# Reshaping a minibinder against an ABM domain-containing protein

A lysine projecting from an exposed β-strand marked the binding site on this ABM domain-containing protein from Alphaproteobacteria. The strand offered backbone hydrogen bonds, and neighboring helices offered both charged and small nonpolar side chains.

Target sequence: MDVAGAHLSIIIEYRVEPESLPAFLELLRRNSRDTLADDGCFRMEISVPEGHPPSTVFLTELWRDQAAIEAHRAKPGHDAQHAEIDAMLIEKHVAKGPVIAL

Starting 73-residue binder: MKLTLEEAKEFAKENGIESLDVSYLRWRRLPDGYTEFSVIATDKEGNIHIFEFEVPNETYEKVDKLIEDLLPR

Predicted structure:
Amino acid sequence: MDVAGAHLSIIIEYRVEPESLPAFLELLRRNSRDTLADDGCFRMEISVPEGHPPSTVFLTELWRDQAAIEAHRAKPGHDAQHAEIDAMLIEKHVAKGPVIAL
Amino acid sequence: MKLTLEEAKEFAKENGIESLDVSYLRWRRLPDGYTEFSVIATDKEGNIHIFEFEVPNETYEKVDKLIEDLLPR
């Protein structure tokens, strides 16, 4: 995947109850696969970091620009999928900013 | 500080959050039926502003959406 056109980075840290982790990962993988198909989405990477509290999941996203994200958010069903993910969460951290280097 | 939905909207307006460069949003569930929000933003002069407040669980989605709409800036 050529990410040279990506200008916006989003990094999300999720925390769920430990018992929910397998179901959460399945949900997140499905949502990420669908999102990666959107025009202007360059990366959707899911990782479970070592050394963090149990059931911590990171999602890193690369997007062409703000307009691509807005188009994604306007798709039918986006709000419902977002709510489904949030319903499983104890905690969410979202950091967004320009891509400085790739 | 604990806020209703309308108070959270007024808080955002009074602090000019819409005119700041919002770069970070955190929320987490609290045991008392509230959701804690933490927001980091930068003004045009480069000063960092941190906003922290709690809202009832039943209103968190509206507050989360309000703040997340500012993140893509």

Every structure and outcome here was computed, not measured.

The binder's first strand paired with the target's through backbone hydrogen bonds from S23, L25, W27 and R29 to target K96, V94, K92 and I90, respectively. From the binder's second helix, D64 and E68 formed salt bridges with that lysine, K92. Each variant was compared with the template, the best design so far.

## E68R

E68R was predicted to be harmless but no improvement. The helix glutamate had paired with target K92, whereas arginine paired with target D79, lay against H82 and made a backbone hydrogen bond to target R73. Binder D64 also lost its bridge to K92, so gains and losses may have canceled.

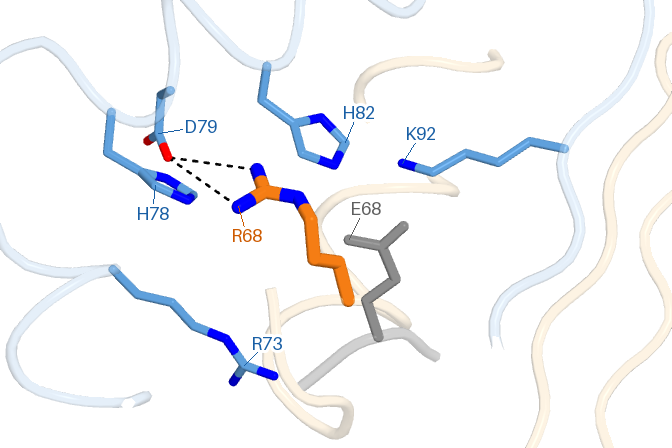
E68R near target R73, D79, H82 and K92, with the old side chain gray, the new one orange and target residues blue. Only one of the repeated predictions is pictured each time, with dashes for its possible hydrogen bonds; the text goes by what most predictions agree on, which may be fewer bonds.

## R73H

R73H left predicted stability essentially unchanged. At the binder's terminus, arginine only grazed target Q66 and K96, and histidine merely brushed these and E70.

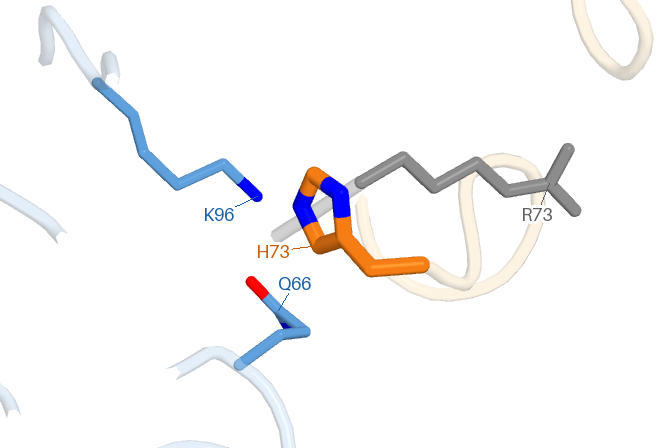
R73H beside target Q66 and K96.

## D69Y

D69Y was predicted to be neutral. The helix aspartate had skimmed target R73, and tyrosine found no consistent partner for its ring.

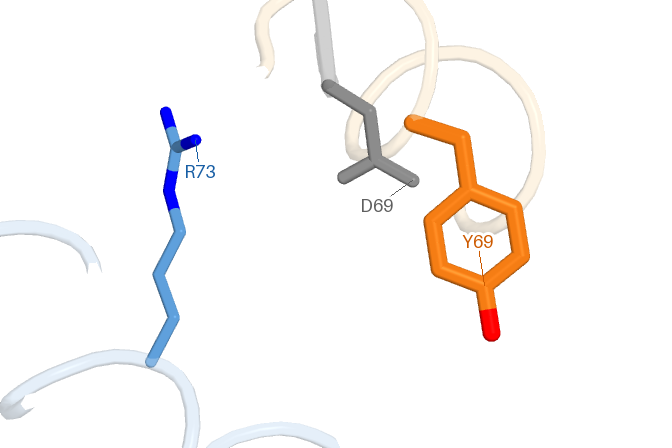
D69Y near target R73.

## E61I

E61I was predicted to stabilize the complex greatly and became the template. In the second helix, glutamate had hardly reached target A83, but isoleucine nestled against A83, D86 and A87. A nonpolar side chain probably suited the two alanines better, and it removed a negative charge near D86. Binder Y60 also gained a hydrogen bond to the backbone of D86, and binder K65 met target D79.

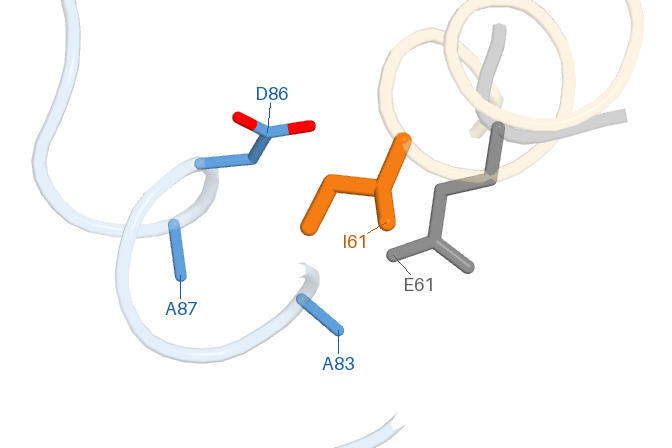
E61I with target A83, D86 and A87.

## W27F+Y60L

W27F+Y60L was predicted to be very harmful. On the strand, phenylalanine kept tryptophan's contacts with target D86, L89, E91 and K92. On the helix, leucine lost tyrosine's hydrogen bond to D86 and made no lasting contact, while binder E68, L71 and P72 lost polar interactions. This pointed toward Y60L, although neither mutation was tested alone.

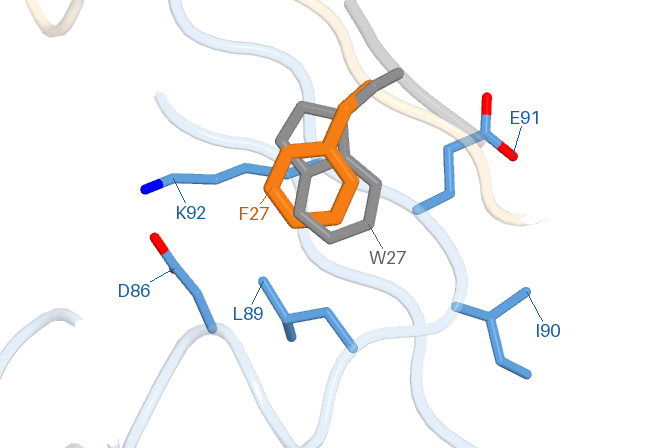
W27F with target D86 and L89 through K92.

## Y60F+L71I

Y60F+L71I was predicted to destabilize the complex severely. Phenylalanine rested on target D86 without tyrosine's hydrogen bond, and binder I61 lost contact with D86. Isoleucine touched target V94 and K96 but lacked leucine's backbone hydrogen bond to K96. The missing hydroxyl, a β-branched residue in a helix, or both could have contributed.

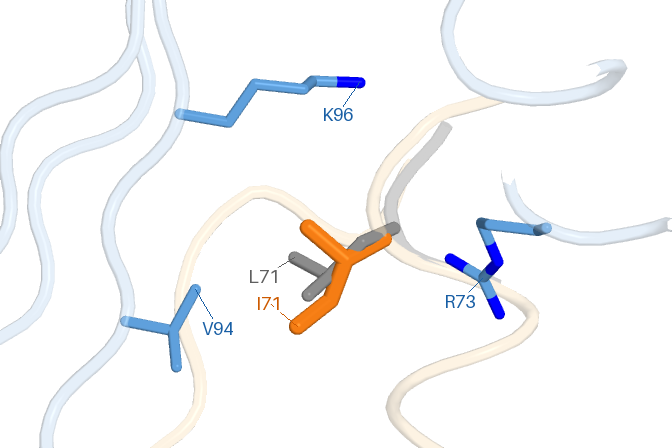
L71I near target R73, V94 and K96.

## D69Q

For D69Q, the prediction was a large destabilization. Glutamine gave up a faint contact with target R73, and binder P72 lost its packing there. These small changes did not explain the outcome, especially since tyrosine had been tolerated on the earlier template.

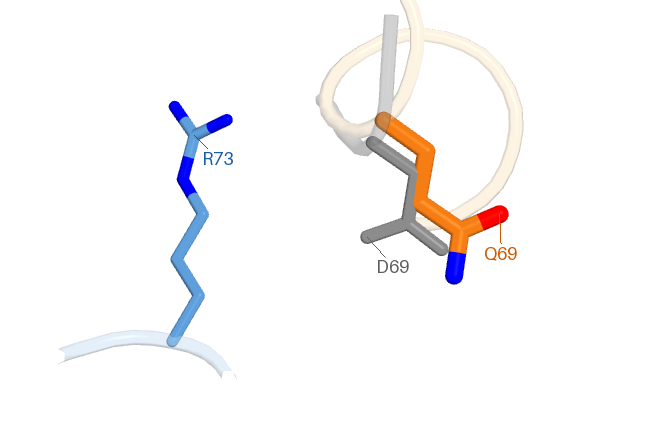
D69Q near target R73.

## L25Y+W27F

L25Y+W27F was predicted to be helpful, and both mutations joined E61I in the template. Tyrosine kept leucine's backbone pairing with target V94 and added side-chain packing on it. Phenylalanine retained target L89, E91 and K92 but released D86, which binder D64 now touched. Covering the valine plausibly helped, though the credit belonged to the pair.

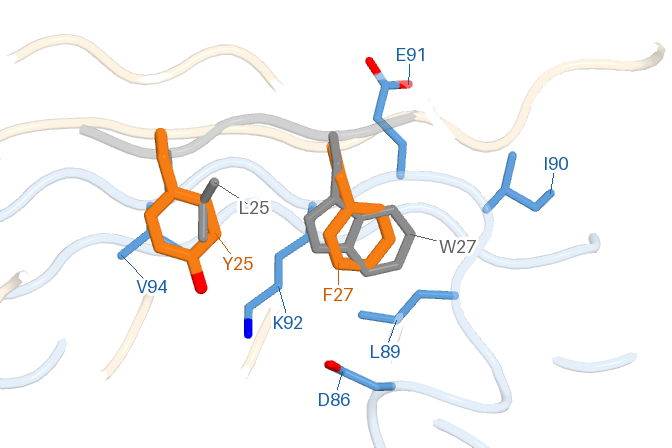
L25Y+W27F along target D86, L89 through K92, and V94.

## L71F+R73Q

L71F+R73Q made no appreciable difference to predicted stability. Leucine had only skirted target R73 and K96 in this template, whereas phenylalanine lay on V94 and K96, with a backbone hydrogen bond to the latter. Binder Y25 gained a hydrogen bond to target K92, and binder position 73 stayed unengaged. The contacts did not reveal why no benefit followed.

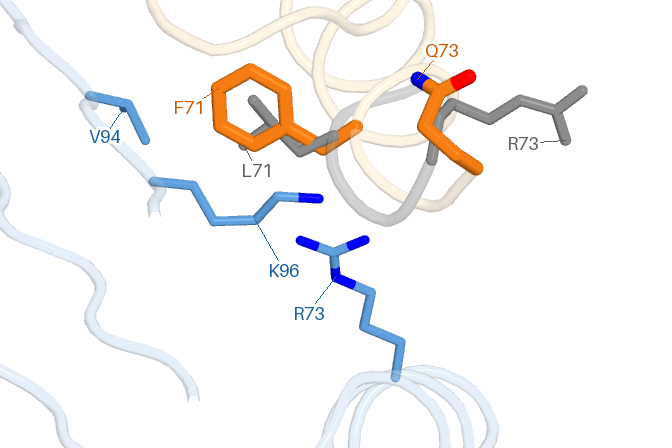
L71F+R73Q near target R73, V94 and K96.

## L71M

L71M was predicted to stabilize the complex and was carried forward. Methionine replaced leucine's glancing contacts with packing on target V94 and K96, while binder Y25 hydrogen-bonded to and lay against target K92. Isoleucine and phenylalanine had reached V94 and K96 too, in double variants, so contact alone was not the explanation. A flexible, unbranched side chain may have fitted more comfortably.

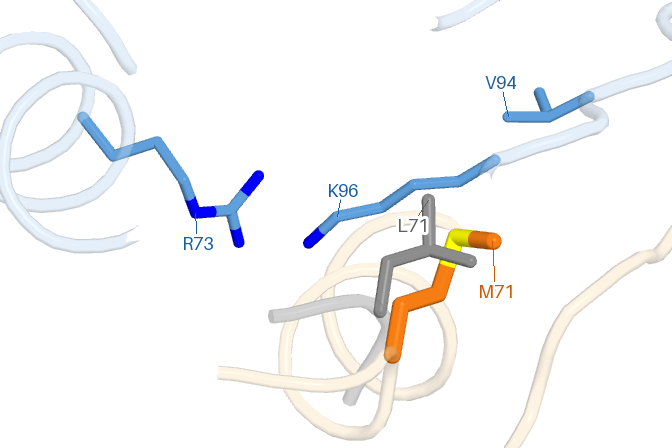
L71M with target R73, V94 and K96.

## R73S

R73S was predicted to be harmless. Like the terminal arginine, serine made only fleeting contacts with target Q66 and K96. Binder E68 exchanged a salt bridge with target R73 for a backbone hydrogen bond, without evident cost.

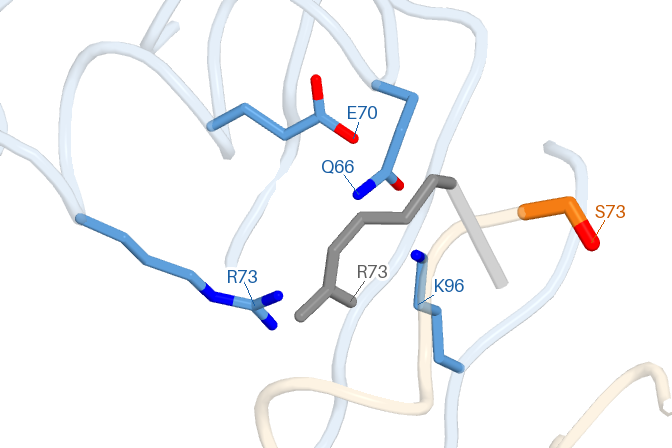
R73S near target Q66, E70, R73 and K96.

## P72F

A predicted stabilization followed P72F, which entered the template. At the end of the helix, proline had made backbone hydrogen bonds to target Q66 and K96. Phenylalanine instead packed among target I10, I69, V94, R73 and K96, probably filling a hydrophobic recess lined partly by the aliphatic stems of the two basic residues. Binder D21 also gained a salt bridge to K96, and V22 a backbone hydrogen bond.

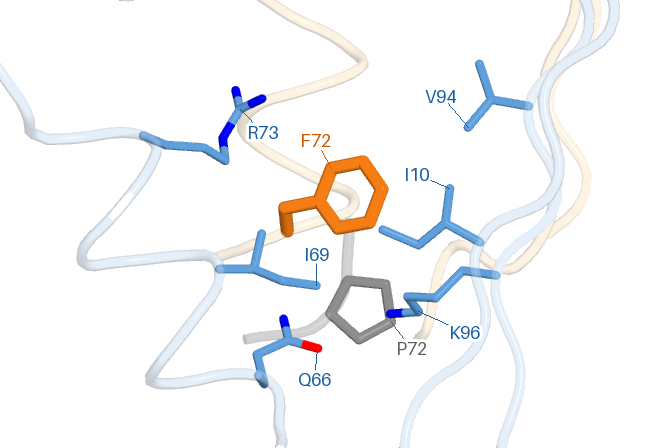
P72F among target I10, Q66, I69, R73, V94 and K96, with the old binder overlaid on the new pose.

## F27Y

F27Y was predicted neither to help nor to harm. Tyrosine preserved the ring's strand contacts and added a hydrogen bond to target D86. Binder D64 lost target H82, however, and V22 lost its bond to K96, perhaps offsetting the gain.

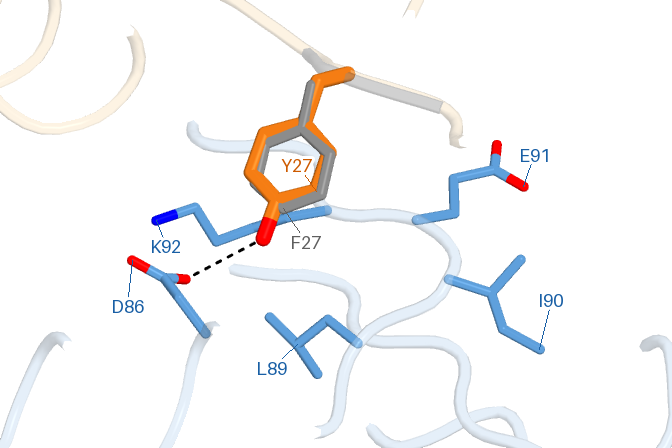
F27Y with target D86 and L89 through K92.

## Y60M+E68M

With Y60M+E68M, predicted stability held steady. M60 lay on target D86 without tyrosine's hydrogen bond. M68 still touched target R73 but gave up glutamate's salt bridges to R73 and K92 and its hydrogen bond to H82. These polar interactions thus appeared dispensable here, and loss of the Y60 hydroxyl seemed insufficient to explain the earlier setbacks.

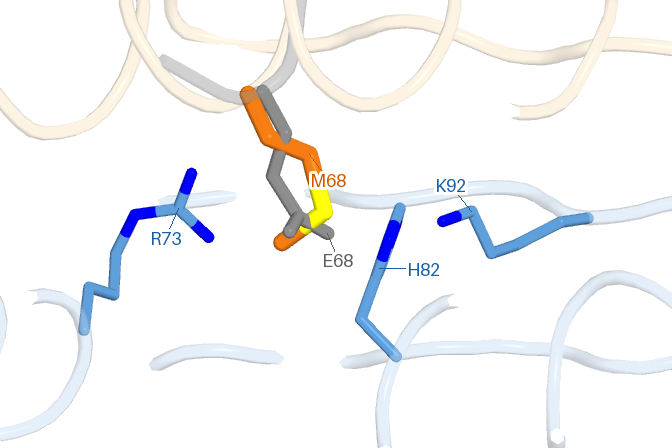
E68M near target R73, H82 and K92.

## R26Q

R26Q was predicted to be neutral. Glutamine rested on target H93 as the strand arginine had, and added a hydrogen bond that may simply have replaced one to water.

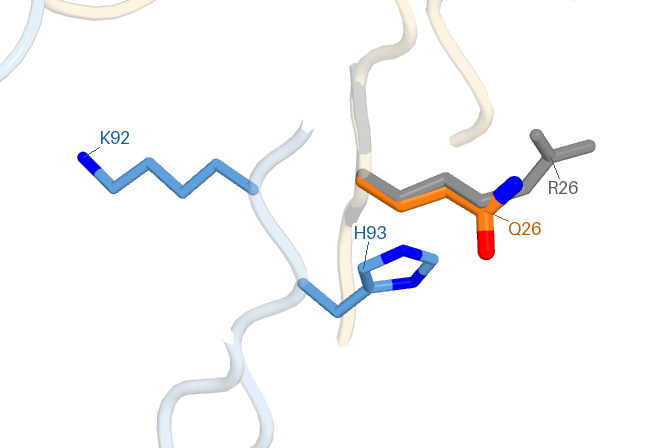
R26Q beside target K92 and H93.

## D64H

D64H was predicted to destabilize the complex. Aspartate had hydrogen-bonded to target H82 and paired with K92, despite lying near the like-charged D86. Histidine hydrogen-bonded to D86 and K92 but lost H82 and the salt bridge, and binder Y60 and E68 lost packing contacts. Since other variants had shed the H82 or K92 interaction harmlessly, the combined loss or the ring's bulk was the likelier cause.

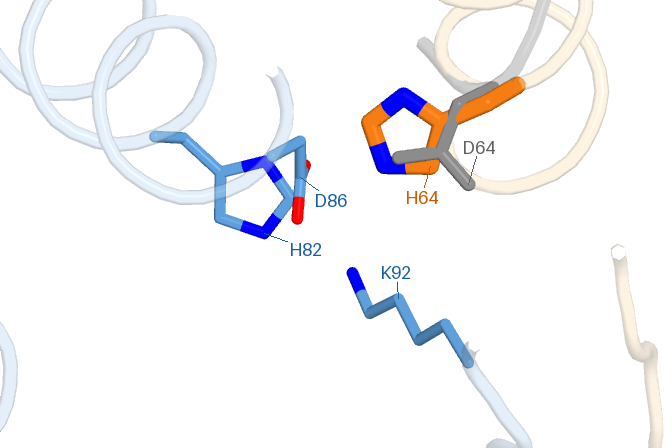
D64H among target H82, D86 and K92.

## S23T

S23T was predicted to be harmless. Threonine kept serine's strand pairing with target K96, a backbone interaction available to either residue.

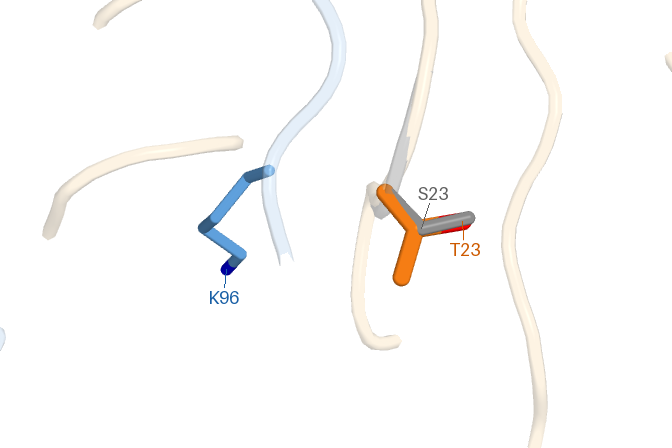
S23T opposite target K96.

## R28E

Reversing a strand charge with R28E had little predicted effect. Glutamate packed on target E91 as arginine had and gained a salt bridge to target R15, while binder R26 paired with E91. Repulsion between the two glutamates may have offset these gains.

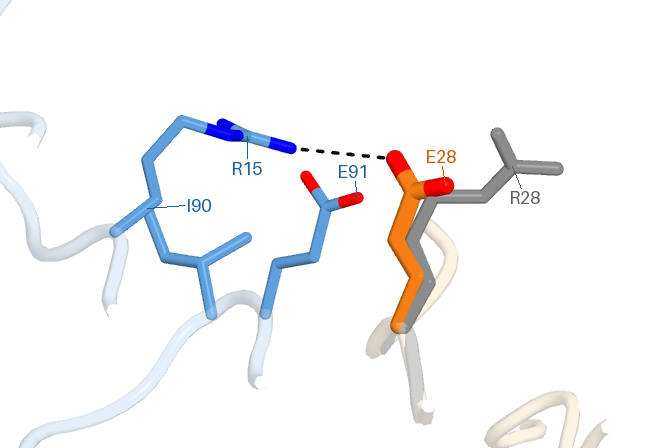
R28E with target R15, I90 and E91.

## R26K

R26K also left the complex about as stable in the prediction. Lysine preserved arginine's charge and its packing on target H93.

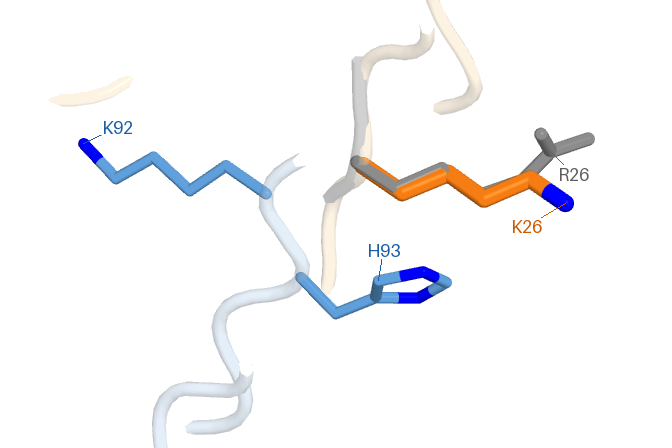
R26K beside target K92 and H93.

## What the predictions favored

The best design carried L25Y+W27F+E61I+L71M+P72F. It was predicted to form a far more stable complex than the starting binder, with a confidently modelled interface.

Best design: MKLTLEEAKEFAKENGIESLDVSYYRFRRLPDGYTEFSVIATDKEGNIHIFEFEVPNETYIKVDKLIEDLMFR

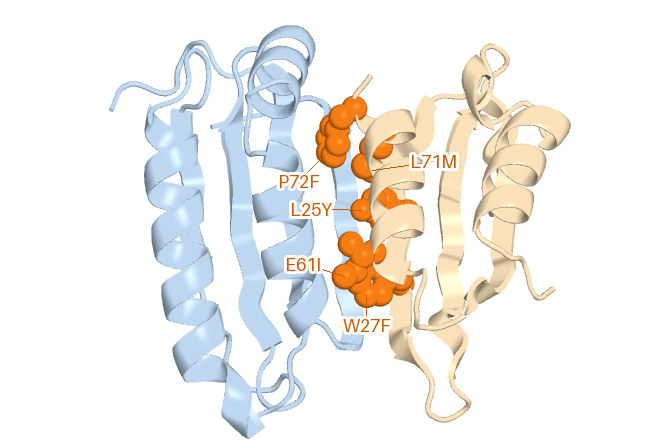
The whole final complex, with the target pale blue, the binder pale orange and the mutated side chains as orange spheres.

The predictions favored a binder strand paired with target I90 through K96, reinforced by nonpolar packing from the helix. The clearest gains came from isoleucine at binder position 61 against target A83 and A87, methionine at 71 over V94 and K96, and phenylalanine at 72 reaching I10 and I69. On the strand, Y25 and F27 helped as a pair, covering target V94 and L89.

Aspartate was preferred to histidine at binder position 64, beside target K92. Position 60 accepted tyrosine or methionine, whereas binder positions 23, 26, 28, 68 and 73 tolerated every substitution tried, and extra polar contacts there brought no clear gain. The changes to avoid were D64H, D69Q and the combinations W27F+Y60L and Y60F+L71I.